# Design review: a minibinder against a DUF4326 protein

The target is a DUF4326 domain-containing protein, or possibly one domain of it. Its site consists mostly of loops, where arginines and lysines lie among prolines and aromatic residues.

Target sequence: MTAPQRIQRRRTKGWRMPEGAVYVGRPTRWGNPFALGSPSGLVREPAVDHPGHDWEYEGRISAAGMRHDYHHADGTFTVVNVRAMTAAESVECYRAYVSGGGWPIDWKPFSAPSLEEIRTKLRGRDLVCWCPLDQPCHADVLLELANGGDR

Starting minibinder, 72 residues: GPEWIAVAAKDFDADDDDDITIEIRRNGDNIELKIVDADDDEPEIIEIAAEDLSDFFYLEIGGRLYKLVPLQ

Co-folded model of the target and the binder:
């Protein structure tokens, strides 16, 4: 009857998982591997593999805050800046990751659930994660993909 | 019931004060996790369907990100 919603998991006494809801946070297969504050939470600017974009996922190195030489197959290089991603950038990476690639990523660092799995397992269900409801969250992508594509 | 196995969880924030110990077990079709805290007489048990475990091993509890490591 009601549209599926994103729900914030809490550690407060008495909080419990709503009936029929699915936890989609880490370490489940639905989780966002582009974790803020981790080596998988970096971007480089400007984009090299996606010309015309201001940034892209940095999967080659694990340290932020450095100018870095992006080496091309022909022996040339481009100077890039590597920095921590924002929550919104993390969700952009997640969207490409579950949608089969494209900007901001070229390849999948981990095994993404397929669109069919997302629809089969998550359609019609409230999705639970730790993210505050006023912040960008990968669960919003999952809600969209699980419930939106029926036309 | 099934026995708990203790493991360390290292906070990616690089502050050792934030590292925790958790206990993990398989209970039927679920993996159960709890934070080990001597002052907590009713710790929260986090349940995850075993078929839903990812191939990345980041654990998130209360918005904090952890990597599971062996106890020393």
């Amino acid at each position: 009857m009601t549209a599926p919603q994103r729900i914030q998991r809490r550690r407060t006494k008495g909080w419990r998982m709503p009936e029929g809801a699915v936890y989609v946070g880490r370490p489940t297969r639905w989780g966002n591997p582009f974790a803020l504050g981790s080596p998988s939470g970096l971007v480089r600017e400007p984009a090299v593999d996606h010309p015309g974009h201001d940034w892209e996922y940095e999967g080659r190195i694990s340290a932020a805050g450095m100018r870095h030489d992006y080496h091309h197959a022909d022996g040339t290089f481009t100077v890039v800046n590597v920095r921590a991603m924002t929550a919104a950038e993390s969700v952009e990476c997640y969207r490409a990751y579950v949608s089969g690639g494209g900007w901001p990523i070229d390849w999948k660092p981990f095994s993404a659930p397929s669109l069919e799995e997302i629809r089969t397992k998550l359609r019609g269900r409230d999705l639970v994660c730790w993210c505050p409801l006023d912040q960008p969250c990968h669960a919003d992508v999952l809600l969209e993909l699980a419930n939106g594509g029926d036309r | 019931g099934p026995e708990w196995i203790a493991v360390a969880a290292k906070d990616f924030d690089a502050d050792d004060d934030d590292d925790i110990t958790i206990e993990i077990r398989r209970n039927g079709d679920n993996i159960e996790l709890k934070i080990v805290d001597a002052d907590d007489d009713e710790p929260e048990i986090i349940e995850i369907a075993a078929e839903d475990l990812s191939d990345f091993f980041y654990l998130e509890i209360g918005g904090r990100l952890y990597k599971l490591v062996p106890l020393q």

All structures and binding effects described here are computed, not measured. Each trial modifies the best design so far, called the reference, and is compared with it.

## Trial 1: Ile46Arg

At first pass, Ile46Arg seems to hurt predicted binding and is dropped. Ile46, on binder strand 4, only grazes target Arg9, and the variant cannot be placed reliably. Repulsion between the arginines is plausible but uncertain.

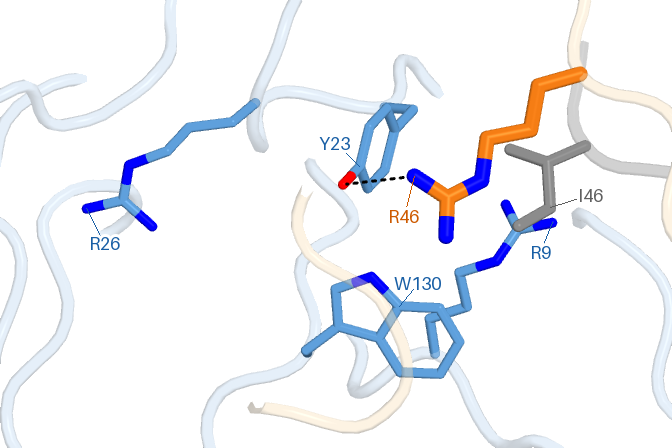
Ile46Arg, with the old side chain gray, the new one orange, and target Arg9, Tyr23, Arg26 and Trp130 blue. Each close-up shows one of several predicted models, with close polar atoms joined by dashes; the text goes by what most predictions agree on, which may be fewer bonds.

## Trial 2: Glu60Asp and Ile61Tyr

With Glu60Asp and Ile61Tyr, the binder is predicted to outperform the reference, and both changes carry forward. On strand 5, the shorter Asp60 keeps the salt bridge to target Arg26 and adds hydrogen bonds to its backbone. Tyr61, like isoleucine, lies against target Arg11 and Trp130, while binder Asp37 and Asp40 gain salt bridges to Arg11. A closer fit around these arginines may explain the gain, though neither change is isolated.

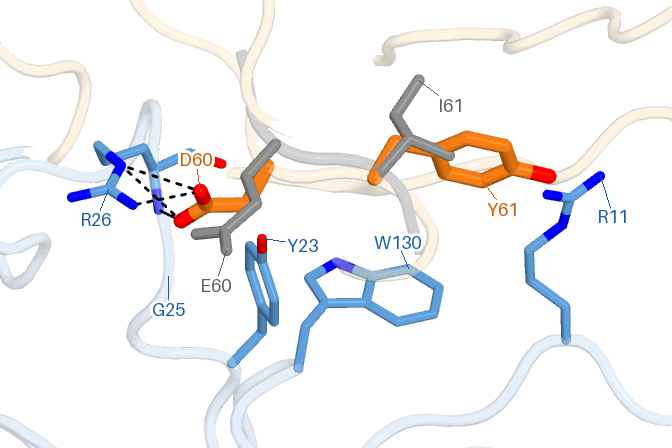
Glu60Asp and Ile61Tyr beside target Arg11, Arg26 and Trp130.

## Trial 3: Glu44Val

For Glu44Val, the computed result is a gain over the reference, so valine stays. This strand 4 position trades a salt bridge with target Arg9 for packing against Arg11. Binder Asp41 and Glu42 now reach target Lys13, and Glu42 hydrogen-bonds to the target's Gly14 backbone, although binder residues 54 to 56 lose some contacts. A compact nonpolar side chain may help the neighboring acidic loop settle.

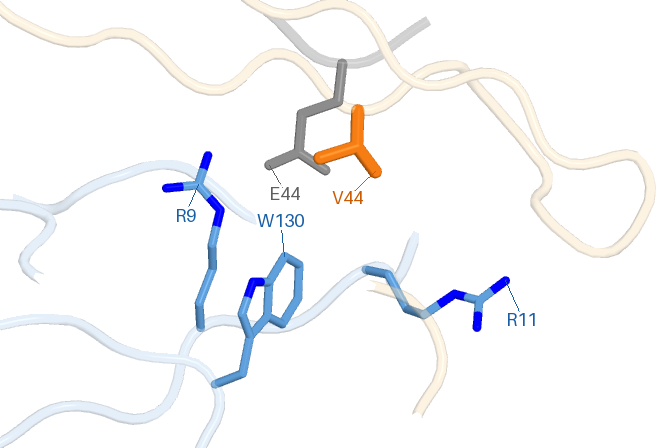
Glu44Val with target Arg9, Arg11 and Trp130.

## Trial 4: Glu51Ser

Glu51Ser appears to weaken modelled binding and is not kept. From a binder loop, Glu51 forms a salt bridge with target Lys121, whereas serine only brushes Lys121 and Arg29. Losing both charge and reach is the likely cost.

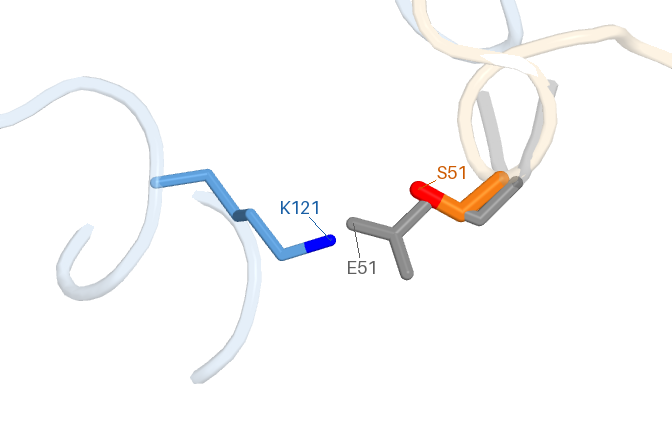
Glu51Ser near target Lys121.

## Trial 5: Asp41Ser and Ser54Asp

With Asp41Ser and Ser54Asp, the binder falls far below the reference in prediction, and both loop changes are discarded. Ser41 nearly loses contact with target Lys13. Asp54 keeps the backbone hydrogen bond to target Pro27 but leans on Arg29 instead of Pro27 and Thr28. Binder Asp60 also loses its salt bridge to target Arg26. Either change could be responsible.

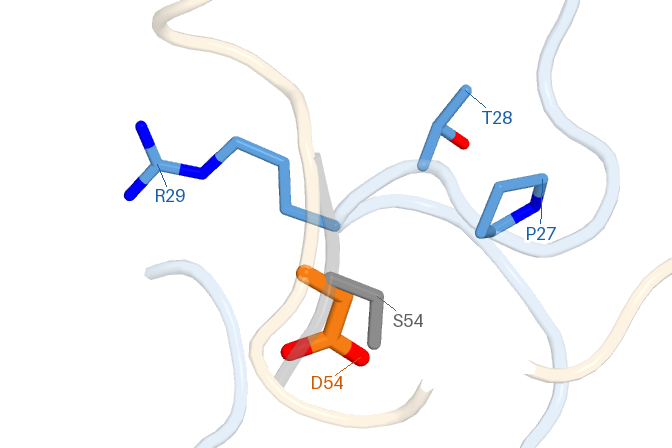
Ser54Asp with target Pro27, Thr28 and Arg29.

## Trial 6: Phe12Leu and Glu42Asp

The predicted result for Phe12Leu with Glu42Asp is a large loss, and the reference stands. Both sit in loops. Leu12 gives up the phenyl ring's contact with target Pro39. Glu42 reaches target Lys13, the Gly14 backbone and Arg16, while Asp42 only skims Lys13. Since charge is preserved, length may matter here, although Leu12 could share the cost.

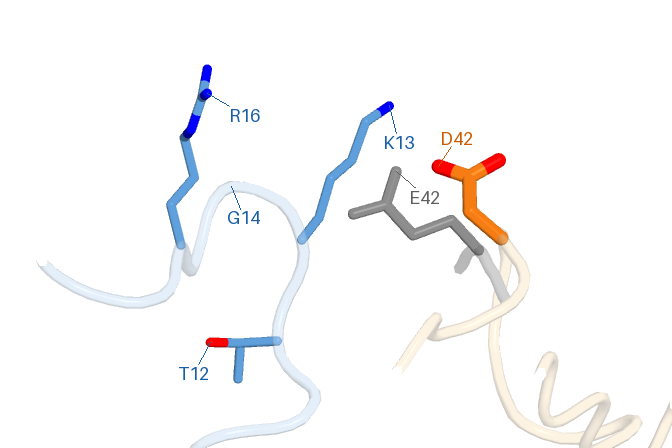
Glu42Asp with target Lys13, Gly14 and Arg16.

## Trial 7: Asp40Glu and Asp60Trp

Asp40Glu with Asp60Trp seems to hurt predicted binding badly, and neither is retained. In the reference, loop residue Asp40 pairs with target Arg11, and Asp60 with target Arg26. The variant has no trustworthy pose, so its contacts are unknown. A bulky, neutral indole cannot replace a salt bridge, which may contribute.

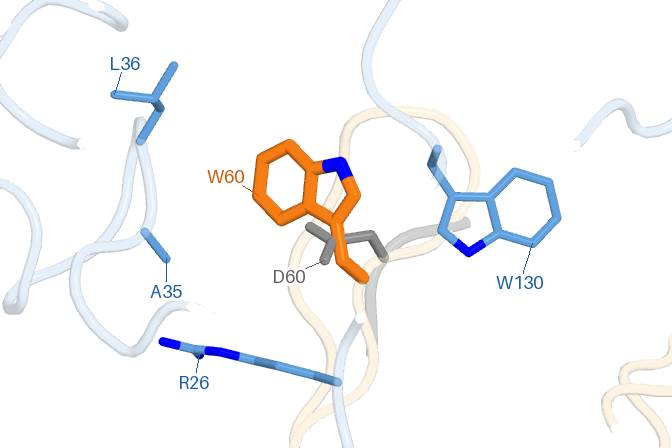
Asp60Trp with target Arg26, Ala35, Leu36 and Trp130.

## Trial 8: Tyr58Val and Tyr61Phe

Carrying Tyr58Val and Tyr61Phe, the binder is expected to underperform the reference by a wide margin, so both strand 5 tyrosines stay. Position 58 still meets target Arg26, and position 61 still meets target Arg11 and Trp130. Binder Ser54 loses its packing against target Pro27, but the contacts do not explain so large a drop.

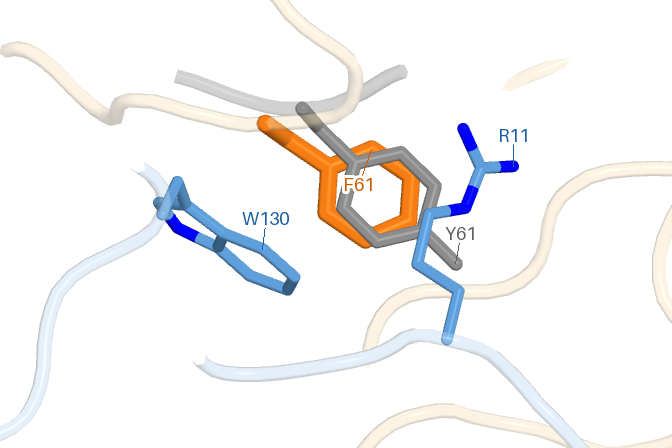
Tyr61Phe beside target Arg11 and Trp130.

## Trial 9: Leu53Met and Leu65Thr

For Leu53Met with Leu65Thr, modelled binding shows a gain, making this the new reference. Loop residue Met53 rests on target Pro27, as leucine does. On strand 6, Thr65 exchanges nonpolar contact with target Ala35 for a hydrogen bond to Arg26, and binder Tyr61 gains one to target Arg11. Hydroxyl groups may suit these arginines, though methionine's share is unknown.

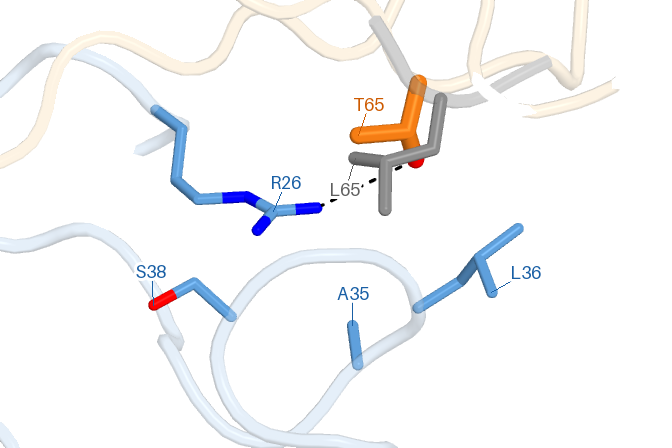
Leu65Thr with target Arg26, Ala35, Leu36 and Ser38.

## Trial 10: Glu42Arg

Glu42Arg looks very damaging to computed binding and is set aside. Arginine still lies against target Lys13 but loses the hydrogen bond to the Gly14 backbone. It also brings positive charge toward the target loop carrying Lys13 and Arg16, which probably prefers an acid.

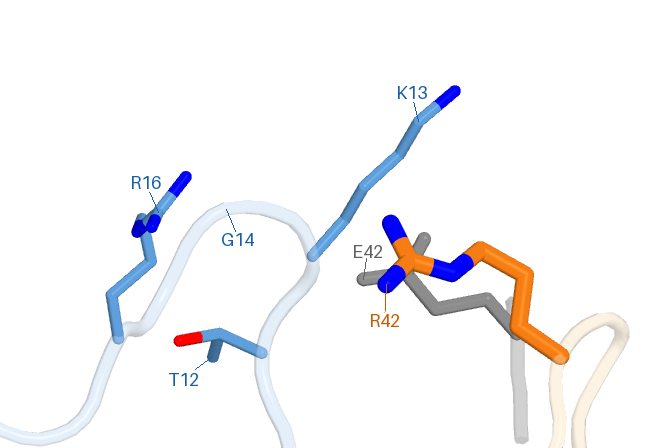
Glu42Arg with target Lys13, Gly14 and Arg16.

## Trial 11: Phe12Leu and Leu59Met

With Phe12Leu and Leu59Met, the binder is predicted to underperform the reference, which remains in place. Position 12 only grazes target Gly37 in either form. Met59, on strand 5, sits more firmly against target Pro27 than leucine does, but binder Glu42 loses its packing with target Lys13, and Tyr61 its hydrogen bond to target Arg11. Those losses may outweigh the new packing.

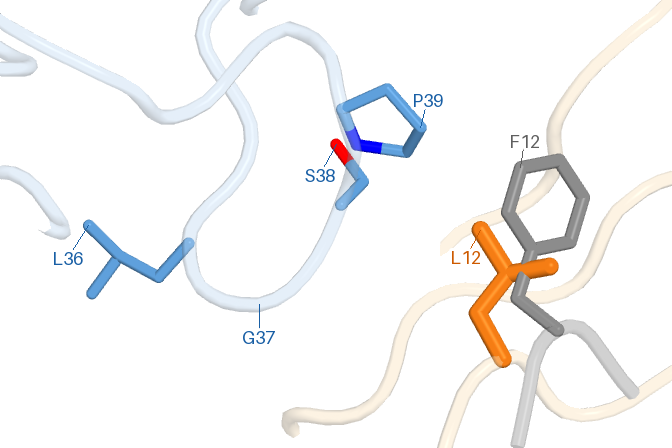
Phe12Leu near target Gly37, Ser38 and Pro39.

## Trial 12: Leu68Asp

The computed result for Leu68Asp is a large loss, so leucine stays. Neither side chain at this strand 6 position makes lasting contact with the target. Yet the pose shifts, separating binder Leu33, Asp40 and Glu42 from target Pro27, Arg11 and Lys13, respectively. Aspartate is charged and a poor strand former, so it may disturb the sheet supporting the interface.

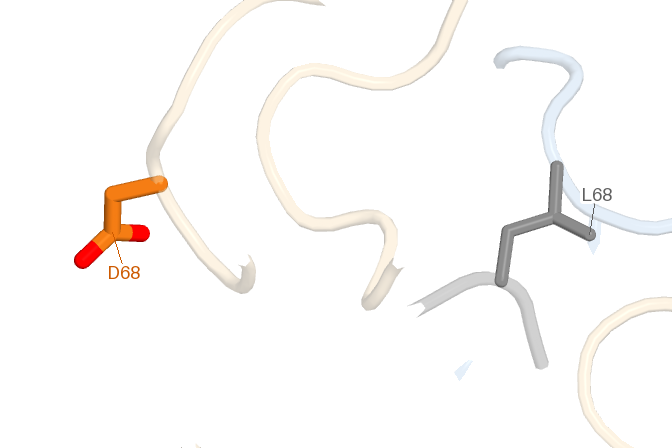
Leu68Asp, with the old binder laid onto the new pose and no target residue close enough to draw.

## Trial 13: Asp40Trp and Ile46Glu

Asp40Trp with Ile46Glu appears to weaken predicted binding sharply, and both are dropped. Trp40 touches target Arg11 but cannot keep the salt bridge. Glu46 gives up isoleucine's contact with target Tyr23 and scarcely reaches Arg9. The lost charge pair, the lost nonpolar contact or both could account for this.

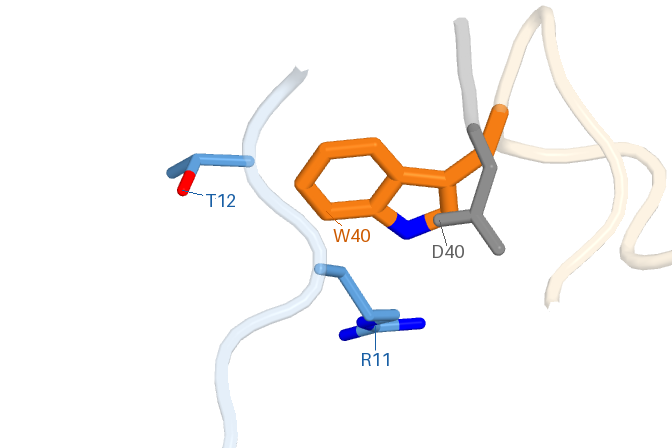
Asp40Trp beside target Arg11 and Thr12.

## Trial 14: Ser54Asp and Tyr61Ile

With Ser54Asp and Tyr61Ile, the modelled binder trails far behind the reference and is discarded. Ile61 stays against target Arg11 and Trp130 but lacks tyrosine's hydrogen bond to Arg11. Asp54 again moves onto target Arg29, while binder Asp52 loses its packing there and its salt bridge to target Lys121. The nearby acids may compete, although Ser54Asp is not tested alone.

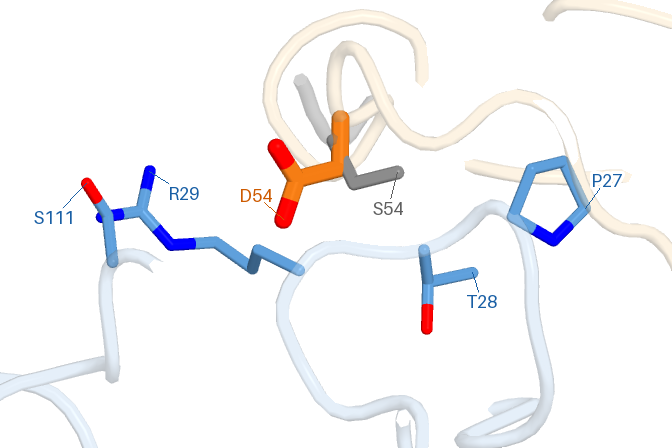
Ser54Asp with target Pro27, Thr28, Arg29 and Ser111.

## Trial 15: Glu51Arg and Leu59Met

For Glu51Arg with Leu59Met, the prediction is a large loss, leaving the reference unchanged. Arg51 replaces the salt bridge to target Lys121 with a close approach of positive charges, while Met59 again settles against target Pro27. Repulsion is a likely contributor, consistent with the smaller loss for neutral Ser51, but Met59 may add to it.

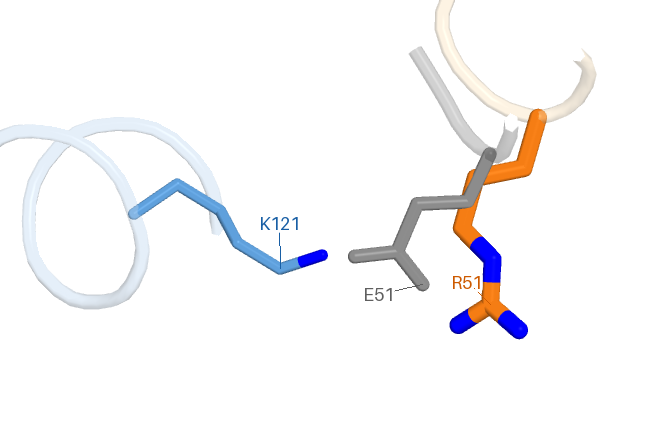
Glu51Arg near target Lys121.

## Trial 16: Phe56Lys and Asp60Phe

Phe56Lys with Asp60Phe seems to hurt computed binding severely, and neither is kept. Loop position 56 makes only glancing contacts in both forms. Phe60 preserves the backbone hydrogen bond to target Trp130 but loses the packing and salt bridge with Arg26. As with Trp60, the missing acid is a plausible but unisolated cause.

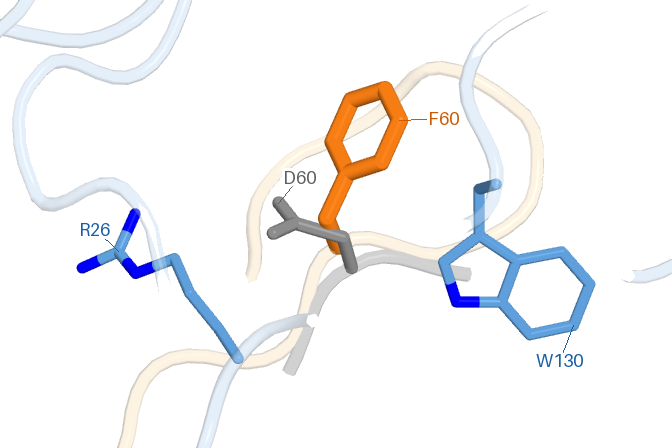
Asp60Phe with target Arg26 and Trp130.

## Trial 17: Asp13Glu and Gly62Pro

With Asp13Glu and Gly62Pro, the binder is predicted to outperform the reference, and both loop changes are adopted. Asp13 has no stable partner on the target, whereas the longer Glu13 reaches target Gly37 and hydrogen-bonds to the Ser38 backbone. Gly62 only brushes target Arg11, while Pro62 nestles against Arg11 and Trp130 and may stiffen its loop. Either change could supply the gain.

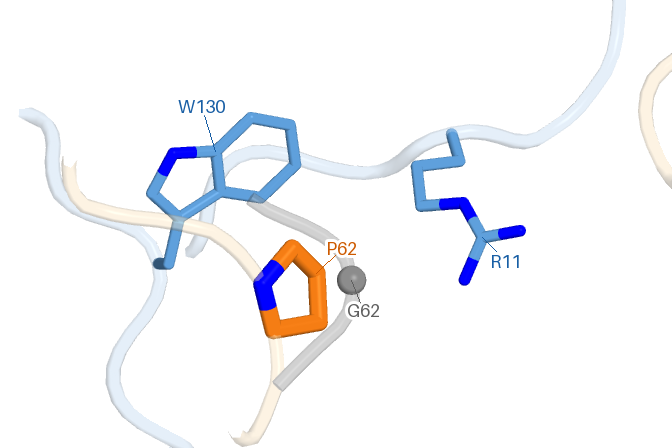
Gly62Pro beside target Arg11 and Trp130.

## The resulting design

The best design comes from trial 17 and combines Asp13Glu, Glu44Val, Leu53Met, Glu60Asp, Ile61Tyr, Gly62Pro and Leu65Thr. It is predicted to bind far better than the starting design, with a confidently modelled interface.

Final sequence: GPEWIAVAAKDFEADDDDDITIEIRRNGDNIELKIVDADDDEPVIIEIAAEDMSDFFYLDYPGRTYKLVPLQ

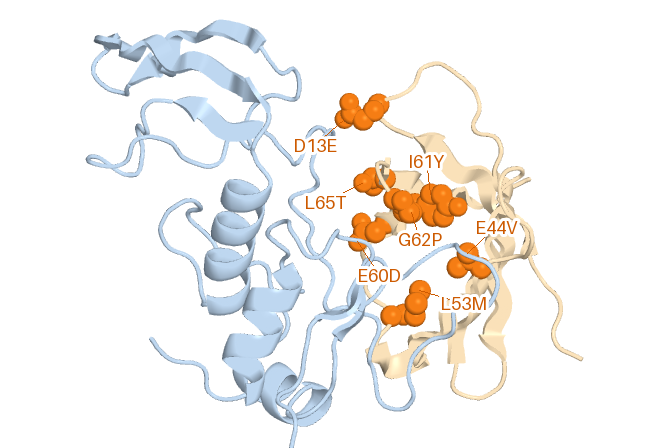
The whole final complex, with the target pale blue, the binder pale orange and side chains that differ from the start as orange spheres.

## What this target wants from a binder

The predictions favor acids facing the target's basic residues: binder Asp37 and Asp40 at Arg11, Glu42 at Lys13 and Arg16, Glu51 and Asp52 at Lys121, and Asp60 at Arg26. Paired changes suggest that length matters, with glutamate preferred at 42 and aspartate at 60. An acid is not always better, since valine beats glutamate at 44.

Between these charges, the favored design places nonpolar Ile46 against target Tyr23, and Leu33, Ile48 and Met53 around target Pro27. Binder Val44, Tyr61 and Pro62 gather at target Trp130. Tyr61 and Thr65 hydrogen-bond to target Arg11 and Arg26, respectively, and Glu13 to target Ser38, while the backbones of binder Asp52 and Ser54 pair with target Arg29 and Pro27.

The predictions argue against arginine at binder positions 42 and 46, removing the acid at 51, and aspartate at 68, even though it lies outside the interface. On the weaker evidence of paired changes, they also disfavor aromatics at 40 or 60, aspartate at 54, leucine at 12, methionine at 59, and replacing the tyrosines at 58 and 61.